# Side-chain variation in a minibinder against coronafacic acid synthetase

The binder covers a largely nonpolar, helical surface of coronafacic acid synthetase from Actinomycetes, together with neighbouring loops and a strand whose backbone is open to hydrogen bonding. It is a 78-residue minibinder with four helices. All structures and binding effects described here are computed predictions, with no experimental measurement behind them.

Target sequence: MPEPIATGVRAPDAPRPAGAQVRYADPAAWLVCDLVGRVLRDWPGDREPVGVLGVSEYATGDTLRRVAAEVVKHAVSPLRFVAASPGTLVGLSCLQFGLHGPSLLLTMPPSDGLPVARVLAGRWLTGAAPAVLLVTHEVDRSGTHRGTCELLEAA

Starting binder sequence: MKYYVYVNFYKLLLKKKDIGKAFGIMFDEVVIYADKIFPDDEKLKKKLTKKFKKLAKKVYKAIKKYDLDVEEFFEYFD

In silico complex, binder last:
């Protein structure tokens, strides 16, 4: 039976997951990939038209902070620059799992953004996508990443 | 003040669409996003913008010249 919701945490220095298609990604993007993978593992539907809608104000901030610290000393790596892009928070999962449906990241705290995201996902489910992955992410004061992923299907 | 970003770069690599345009959109989004992360550090934001602009030109030229797909992009810049 598929699990429609996954939740998780990730330390910022946790190792890259096995089977990753990219060398570098933000800790939040790795967390989201783990959550999406758990939701989709036993889901019988077609992944290709699935939409992904994320909510995170902090997003890929860890990588952007690292790049900013490095820019004064070194040339910026193209791969680290890509990893610093906030959209890769959910875009990495689109790549990893072949998700070609509509996608967007709301750069808002989940407390503010989740109600907006549910309305938008509901509209996508009327025609733009047969299913939507609704992802939240935030970082606590200790630097620990927390996230949720919920699969929403059209009725 | 922007509350959303598009998820374009990796998705356009999957479809082999205009990767240079997708990279340009991503660059603009990172610049705006830096304002959220470093709201009071105008010197840093300006330095980042300059460095990222040079990087974007380099990446765009390579993608266009070699018609890089996803795996080739990561190998080329590795």
């Amino acid at each position: 039976m598929p699990e429609p919701i996954a939740t998780g945490v990730r330390a910022p220095d946790a190792p890259r997951p096995a089977g990753a298609q990219v060398r570098y990604a933000d800790p939040a993007a790795w967390l989201v990939c783990d959550l999406v993978g758990r939701v989709l593992r036993d889901w019988p539907g077609d992944r290709e038209p699935v939409g992904v809608l994320g909510v995170s104000e902090y997003a890929t901030g860890d990588t952007l902070r690292r790049v900013a610290a490095e820019v004064v000393k070194h040339a910026v790596s193209p791969l680290r620059f890509v990893a610093a892009s906030p959209g890769t928070l959910v875009g990495l999962s689109c790549l990893q799992f072949g998700l070609h449906g509509p996608s967007l990241l709301l750069t808002m705290p989940p407390s503010d953004g989740l109600p907006v995201a549910r309305v938008l996902a509901g509209r996508w489910l009327t025609g733009a996508a047969p299913a939507v992955l609704l992802v939240t992410h935030e970082v606590d004061r200790s630097g620990t990443h927390r996230g949720t992923c919920e699969l929403l299907e059209a009725a | 003040m922007k509350y959303y970003v598009y998820v374009n770069f990796y998705k356009l690599l999957l479809k082999k669409k205009d990767i240079g345009k997708a990279f340009g959109i991503m660059f603009d989004e990172v610049v705006i996003y830096a304002d959220k992360i470093f709201p009071d550090d105008e010197k840093l934001k300006k330095k980042l913008t300059k460095k990222f602009k040079k990087l974007a030109k380099k990446v765009y030229k390579a993608i266009k010249k070699y018609d890089l797909d996803v795996e080739e992009f990561f190998e080329y810049f590795d």

Each candidate is made from the current lead, initially the starting binder, and compared with it. Mutations always refer to binder residues.

## K47W + F52V

With K47W + F52V in place, the binder is predicted to underperform the current lead. In helix 3, W47 keeps the contact with target V71 and adds V72, whereas V52 retains target F81 but loses L64 and V67. Valine may leave a nonpolar space underfilled, although the two mutations are not tested separately.

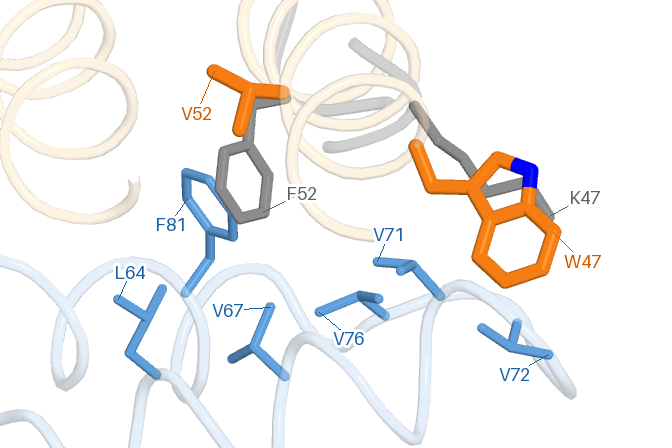
F52V and K47W beside target L64, V67, V71, V72 and F81, with old side chains gray, new ones orange and target residues blue. The close-ups each come from a single predicted structure, whose polar contacts are dashed; some don't hold up in repeat predictions, and the text doesn't count them.

## L55N + F74L

If L55N + F74L is applied, binding is expected to fall. In helix 3, N55 exchanges nonpolar contact with target V76 for a hydrogen bond to its backbone. In helix 4, L74 still meets target V22 but no longer reaches L79. Either loss of hydrophobic contact could contribute.

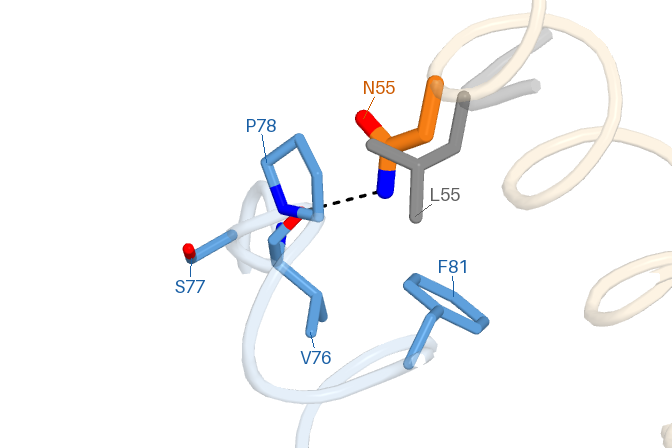
L55N beside target V76, P78 and F81.

## M26I

The M26I candidate is predicted to bind about as well as the current lead, and is not retained. Like methionine, isoleucine at this helix 2 position rests against target F81, V82 and S85, suggesting some tolerance of different nonpolar shapes.

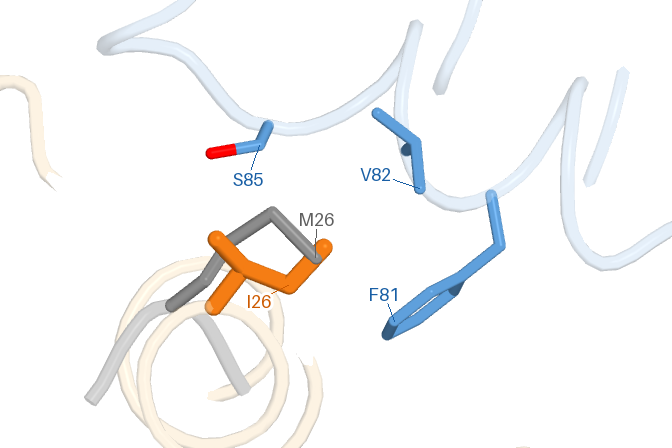
M26I beside target F81, V82 and S85.

## L48I

Against the target, the L48I candidate is computed to perform worse than the current lead. L48 in helix 3 spans target A68 and V71, while isoleucine reaches only A68. Binder M26 and V30 also lose target F81. Because the two side chains are isomers, the penalty probably reflects where they branch.

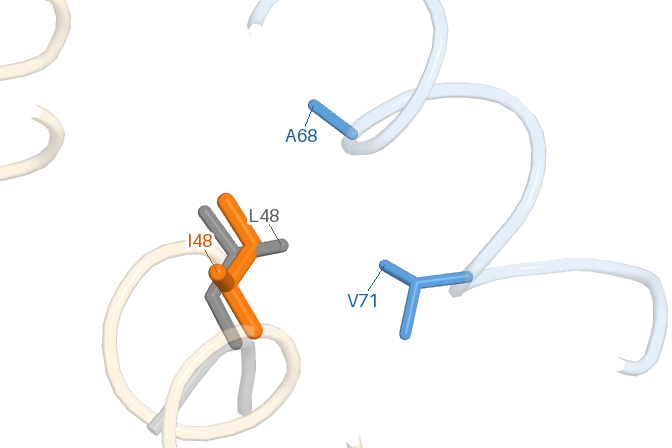
L48I beside target A68 and V71.

## F38W + L55F

With F38W + L55F, the binder has a weaker predicted grip than the current lead. Loop residue 38 keeps target L64, R65 and A68, but F55 loses target V76 while retaining P78 and F81. Neither larger side chain finds a new partner, so the added bulk may fit poorly.

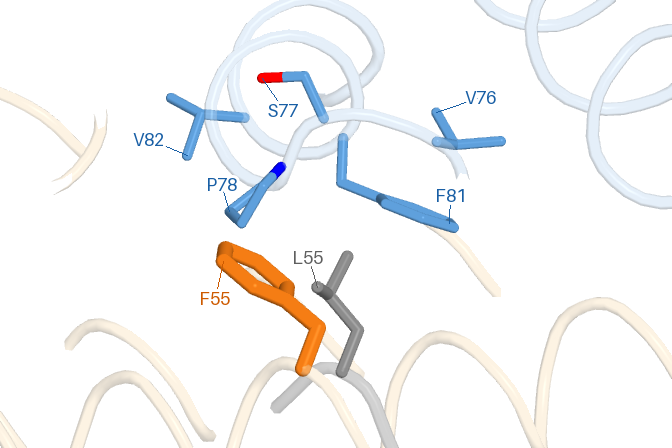
L55F beside target V76, P78 and F81.

## F38E + F52Y

With F38E + F52Y in place, the binder is predicted to fall far below the current lead. The complex cannot be modelled reliably, so the new contacts are unknown. The original phenylalanines converge on target L64, and a charge or hydroxyl may be costly to bury there.

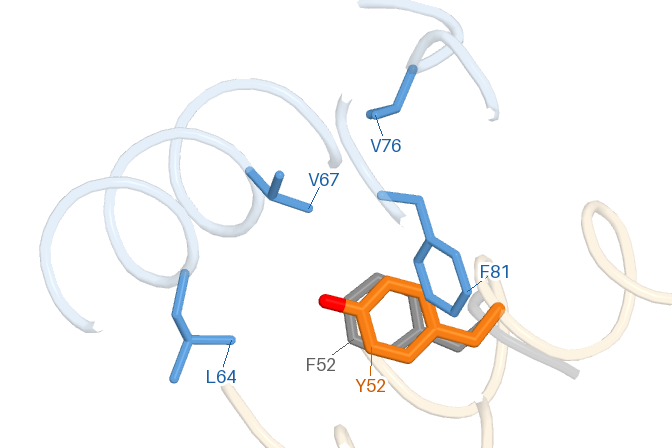
F52Y beside target L64, V67 and F81.

## L14N

If L14N is applied, predicted binding stays about level, and the current lead stands. L14 in helix 1 touches target L95, whereas asparagine has no stable partner. The contact may be dispensable, or offset by gains elsewhere, such as binder L48 reaching target V67.

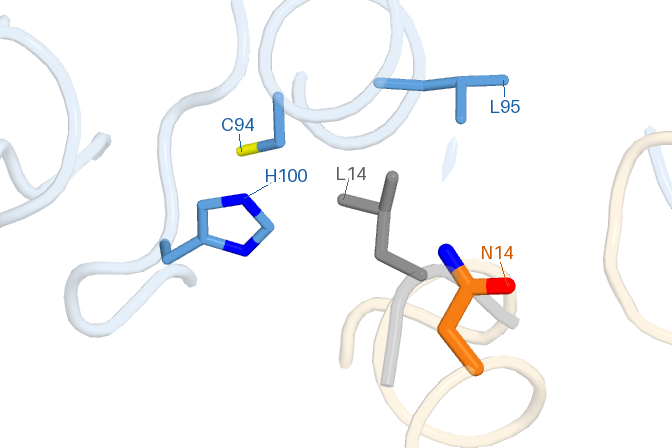
L14N near target C94, L95 and H100.

## Y3E

For Y3E, the prediction is much the same binding as the current lead, which is kept. Y3, in the N-terminal loop, hydrogen bonds through its backbone to target T107 and lies against M108. Glutamate only grazes T107, suggesting that the interface depends little on this tyrosine.

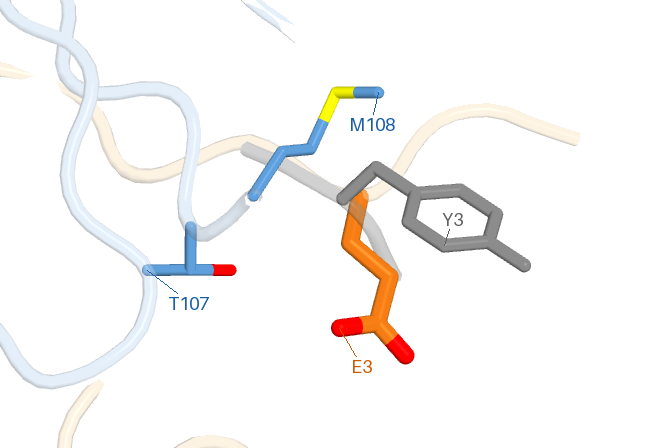
Y3E near target T107 and M108.

## Y4R + Y33E

Against the target, Y4R + Y33E is predicted to perform worse than the current lead. Loop residue R4 gives up target L104 and L106 but gains a backbone hydrogen bond with T107. In helix 2, Y33 lies along target Y58, A59, T60, L64 and P86 and hydrogen bonds to the backbone of Y58, T60 and G61. Glutamate keeps only L64 and P86, nonpolar neighbours that probably suit its charge poorly.

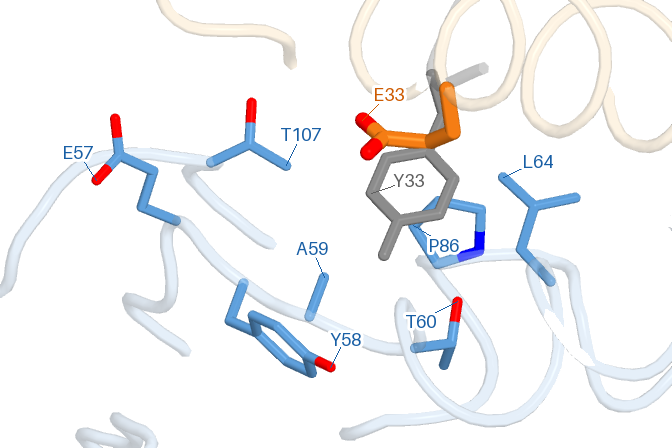
Y33E beside target Y58, A59, T60, L64 and P86.

## Y33F

With Y33F, the binder is predicted to grip the target better, and it becomes the current lead. Removing the hydroxyl eliminates the hydrogen bonds to the target backbone, yet the ring keeps its neighbours and now also rests on target G61. A plausible inference is that those bonds do not repay the cost of stripping water from the hydroxyl.

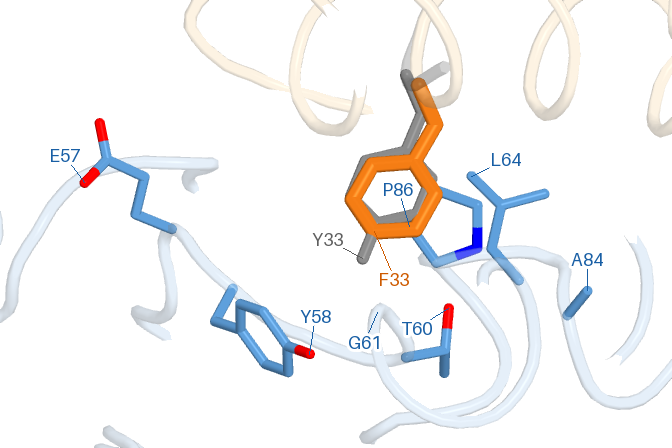
Y33F beside target Y58, T60, G61, L64 and P86.

## Y10L + F33Q

With Y10L + F33Q in place, the binder underperforms the current lead by a large computed margin. In helix 1, L10 retains target T88 and G91 but loses V82, L92 and L95. Q33 hydrogen bonds to the backbone of target Y58 and keeps L64 and P86, but leaves A59, T60 and G61. Removing either broadly engaged ring could explain the decline.

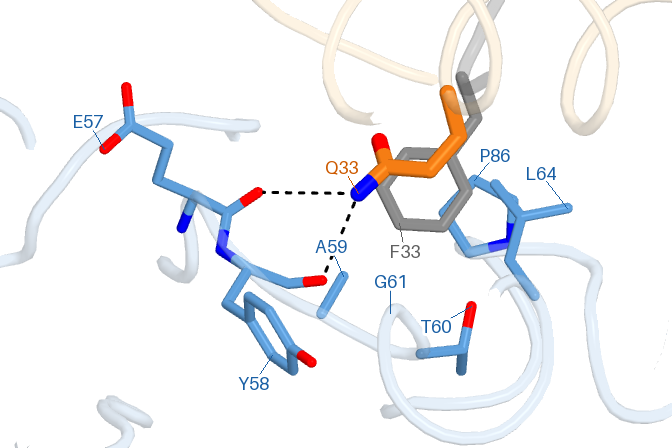
F33Q beside target Y58, A59, T60, G61, L64 and P86.

## K11Q + F23V

If K11Q + F23V is applied, predicted binding rises sharply, and both mutations join the current lead. In helix 1, Q11 loses lysine's contacts with target C94 and S103, keeps the hydrogen bond to the G101 backbone and adds another to that of L99. In helix 2, V23 no longer reaches target F81.

The binder's N-terminal loop also rearranges, with Y4 replacing Y3 in backbone pairing with target T107. Removing a charge or a bulky ring may let the binder settle better, but the contacts neither explain the size of the gain nor assign it to one mutation.

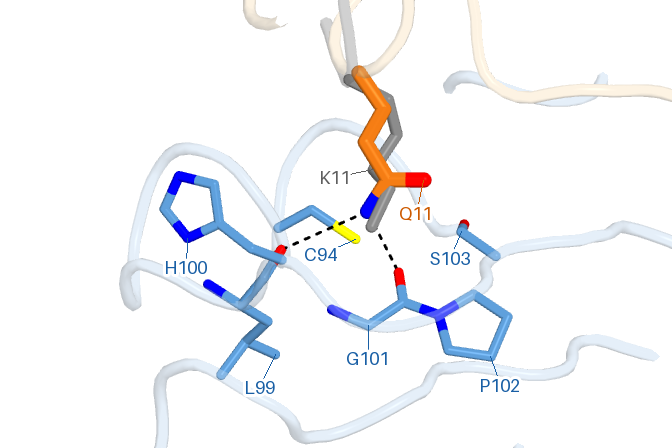
K11Q beside target C94, L99, G101 and S103.

## F33Y + K51Y

The F33Y + K51Y candidate is expected to bind less well than the current lead. Y33 regains its hydrogen bonds to the target backbone, and Y51 in helix 3 keeps target V71 and V76 while touching H74 and bonding to its backbone. A decline despite added contacts agrees with the earlier preference for F33, although Y51 may also contribute.

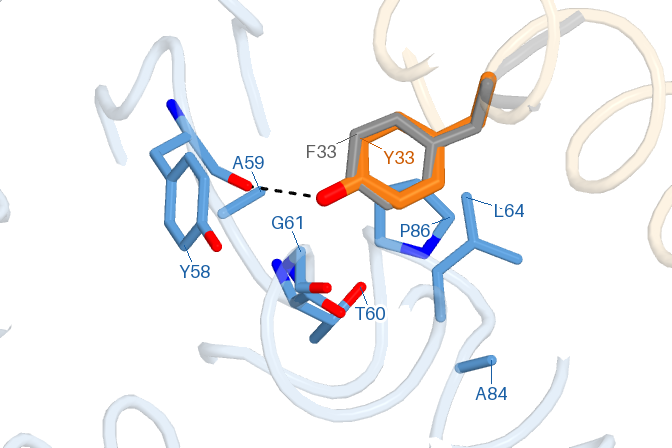
F33Y beside target Y58, T60, G61, L64 and P86.

## M26L + V59I

Against the target, M26L + V59I is predicted to perform better than the current lead, and both mutations are carried forward. L26 preserves methionine's contacts with target F81 and V82. In helix 3, V59 only brushes target P78 and V82, whereas the longer isoleucine settles against P78 and F81. Fuller packing at 59 or a less flexible side chain at 26 could be responsible.

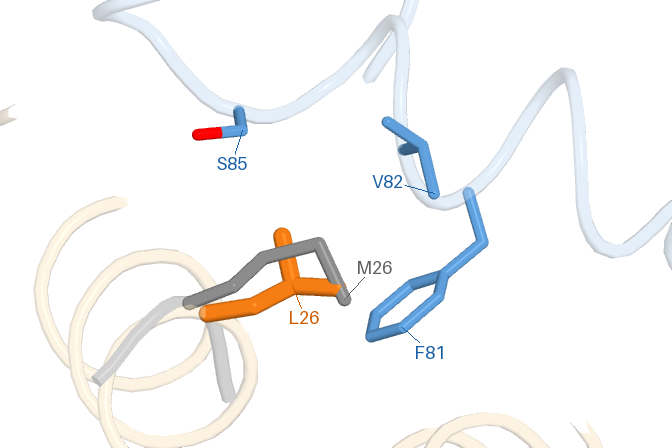
M26L beside target F81, V82 and S85.

## Y4S

With Y4S, the modelled grip is about the same, and the current lead is unchanged. Serine preserves the hydrogen bonds to target T107. These come from the binder's backbone, which probably explains why the ring is dispensable.

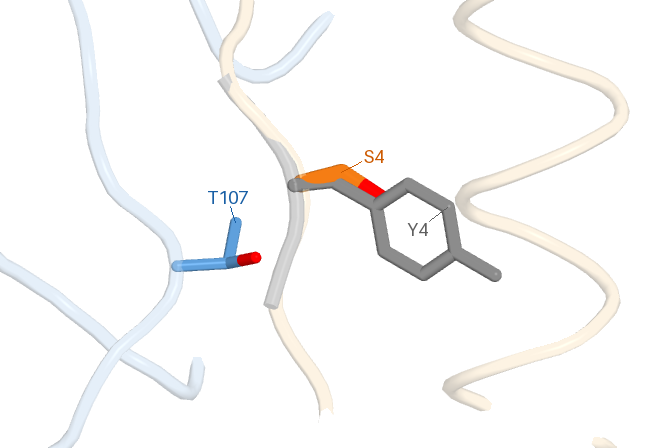
Y4S beside target T107.

## I37Y + L55M

With I37Y + L55M in place, the binder is predicted to underperform the current lead. In helix 2, Y37 keeps target L64 and R65, adds Y58 and G61, and hydrogen bonds to the Y58 backbone. M55 keeps leucine's partners. However, binder F38 loses target R65 and binder L44 loses target A68, so the larger ring may displace its neighbours, though methionine could also be at fault.

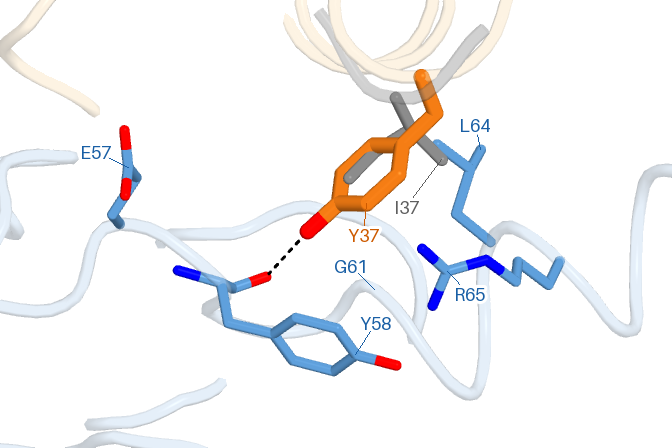
I37Y beside target Y58, G61, L64 and R65.

## K11Q + F23V + M26L + Y33F + V59I

The best design overall carries these five mutations. It is predicted to bind far better than the starting binder, and its interface is modelled with confidence.

Final binder sequence: MKYYVYVNFYQLLLKKKDIGKAVGILFDEVVIFADKIFPDDEKLKKKLTKKFKKLAKKIYKAIKKYDLDVEEFFEYFD

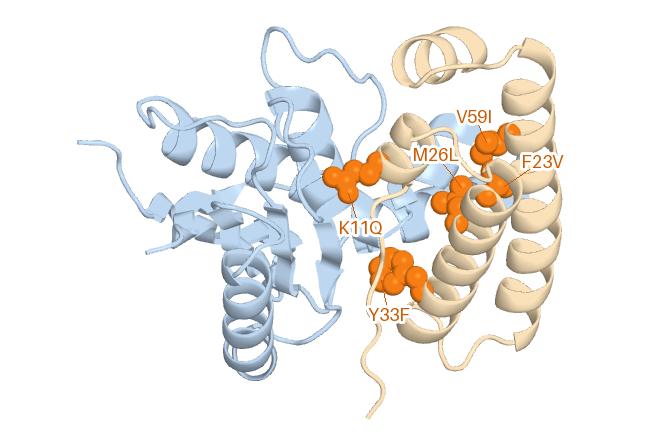
The whole final complex, with the target pale blue, the binder pale orange and the side chains that differ from the start as orange spheres.

The predictions favor a closely fitted nonpolar face. Binder F33, I37 and F38 surround target L64, while binder L26, F52, L55 and I59 gather around target F81. Binder Y10 covers the target surface from V82 to L95, and binder L48 bridges target A68 and V71. Single mutations support phenylalanine over tyrosine at 33 and leucine over isoleucine at 48. Paired mutations, less directly, support tyrosine at 10, phenylalanine at 38, 52 and 74, leucine at 55, Q11 with V23, and L26 with I59.

Binder positions 3, 4 and 14 tolerate the polar replacements tried singly, with position 4 engaging the target through its backbone. Within the nonpolar face, the predictions generally disfavor added charge or polarity and smaller side chains at 10, 33 or 52. Extra bulk or hydrogen bonds there do not in themselves improve predicted binding.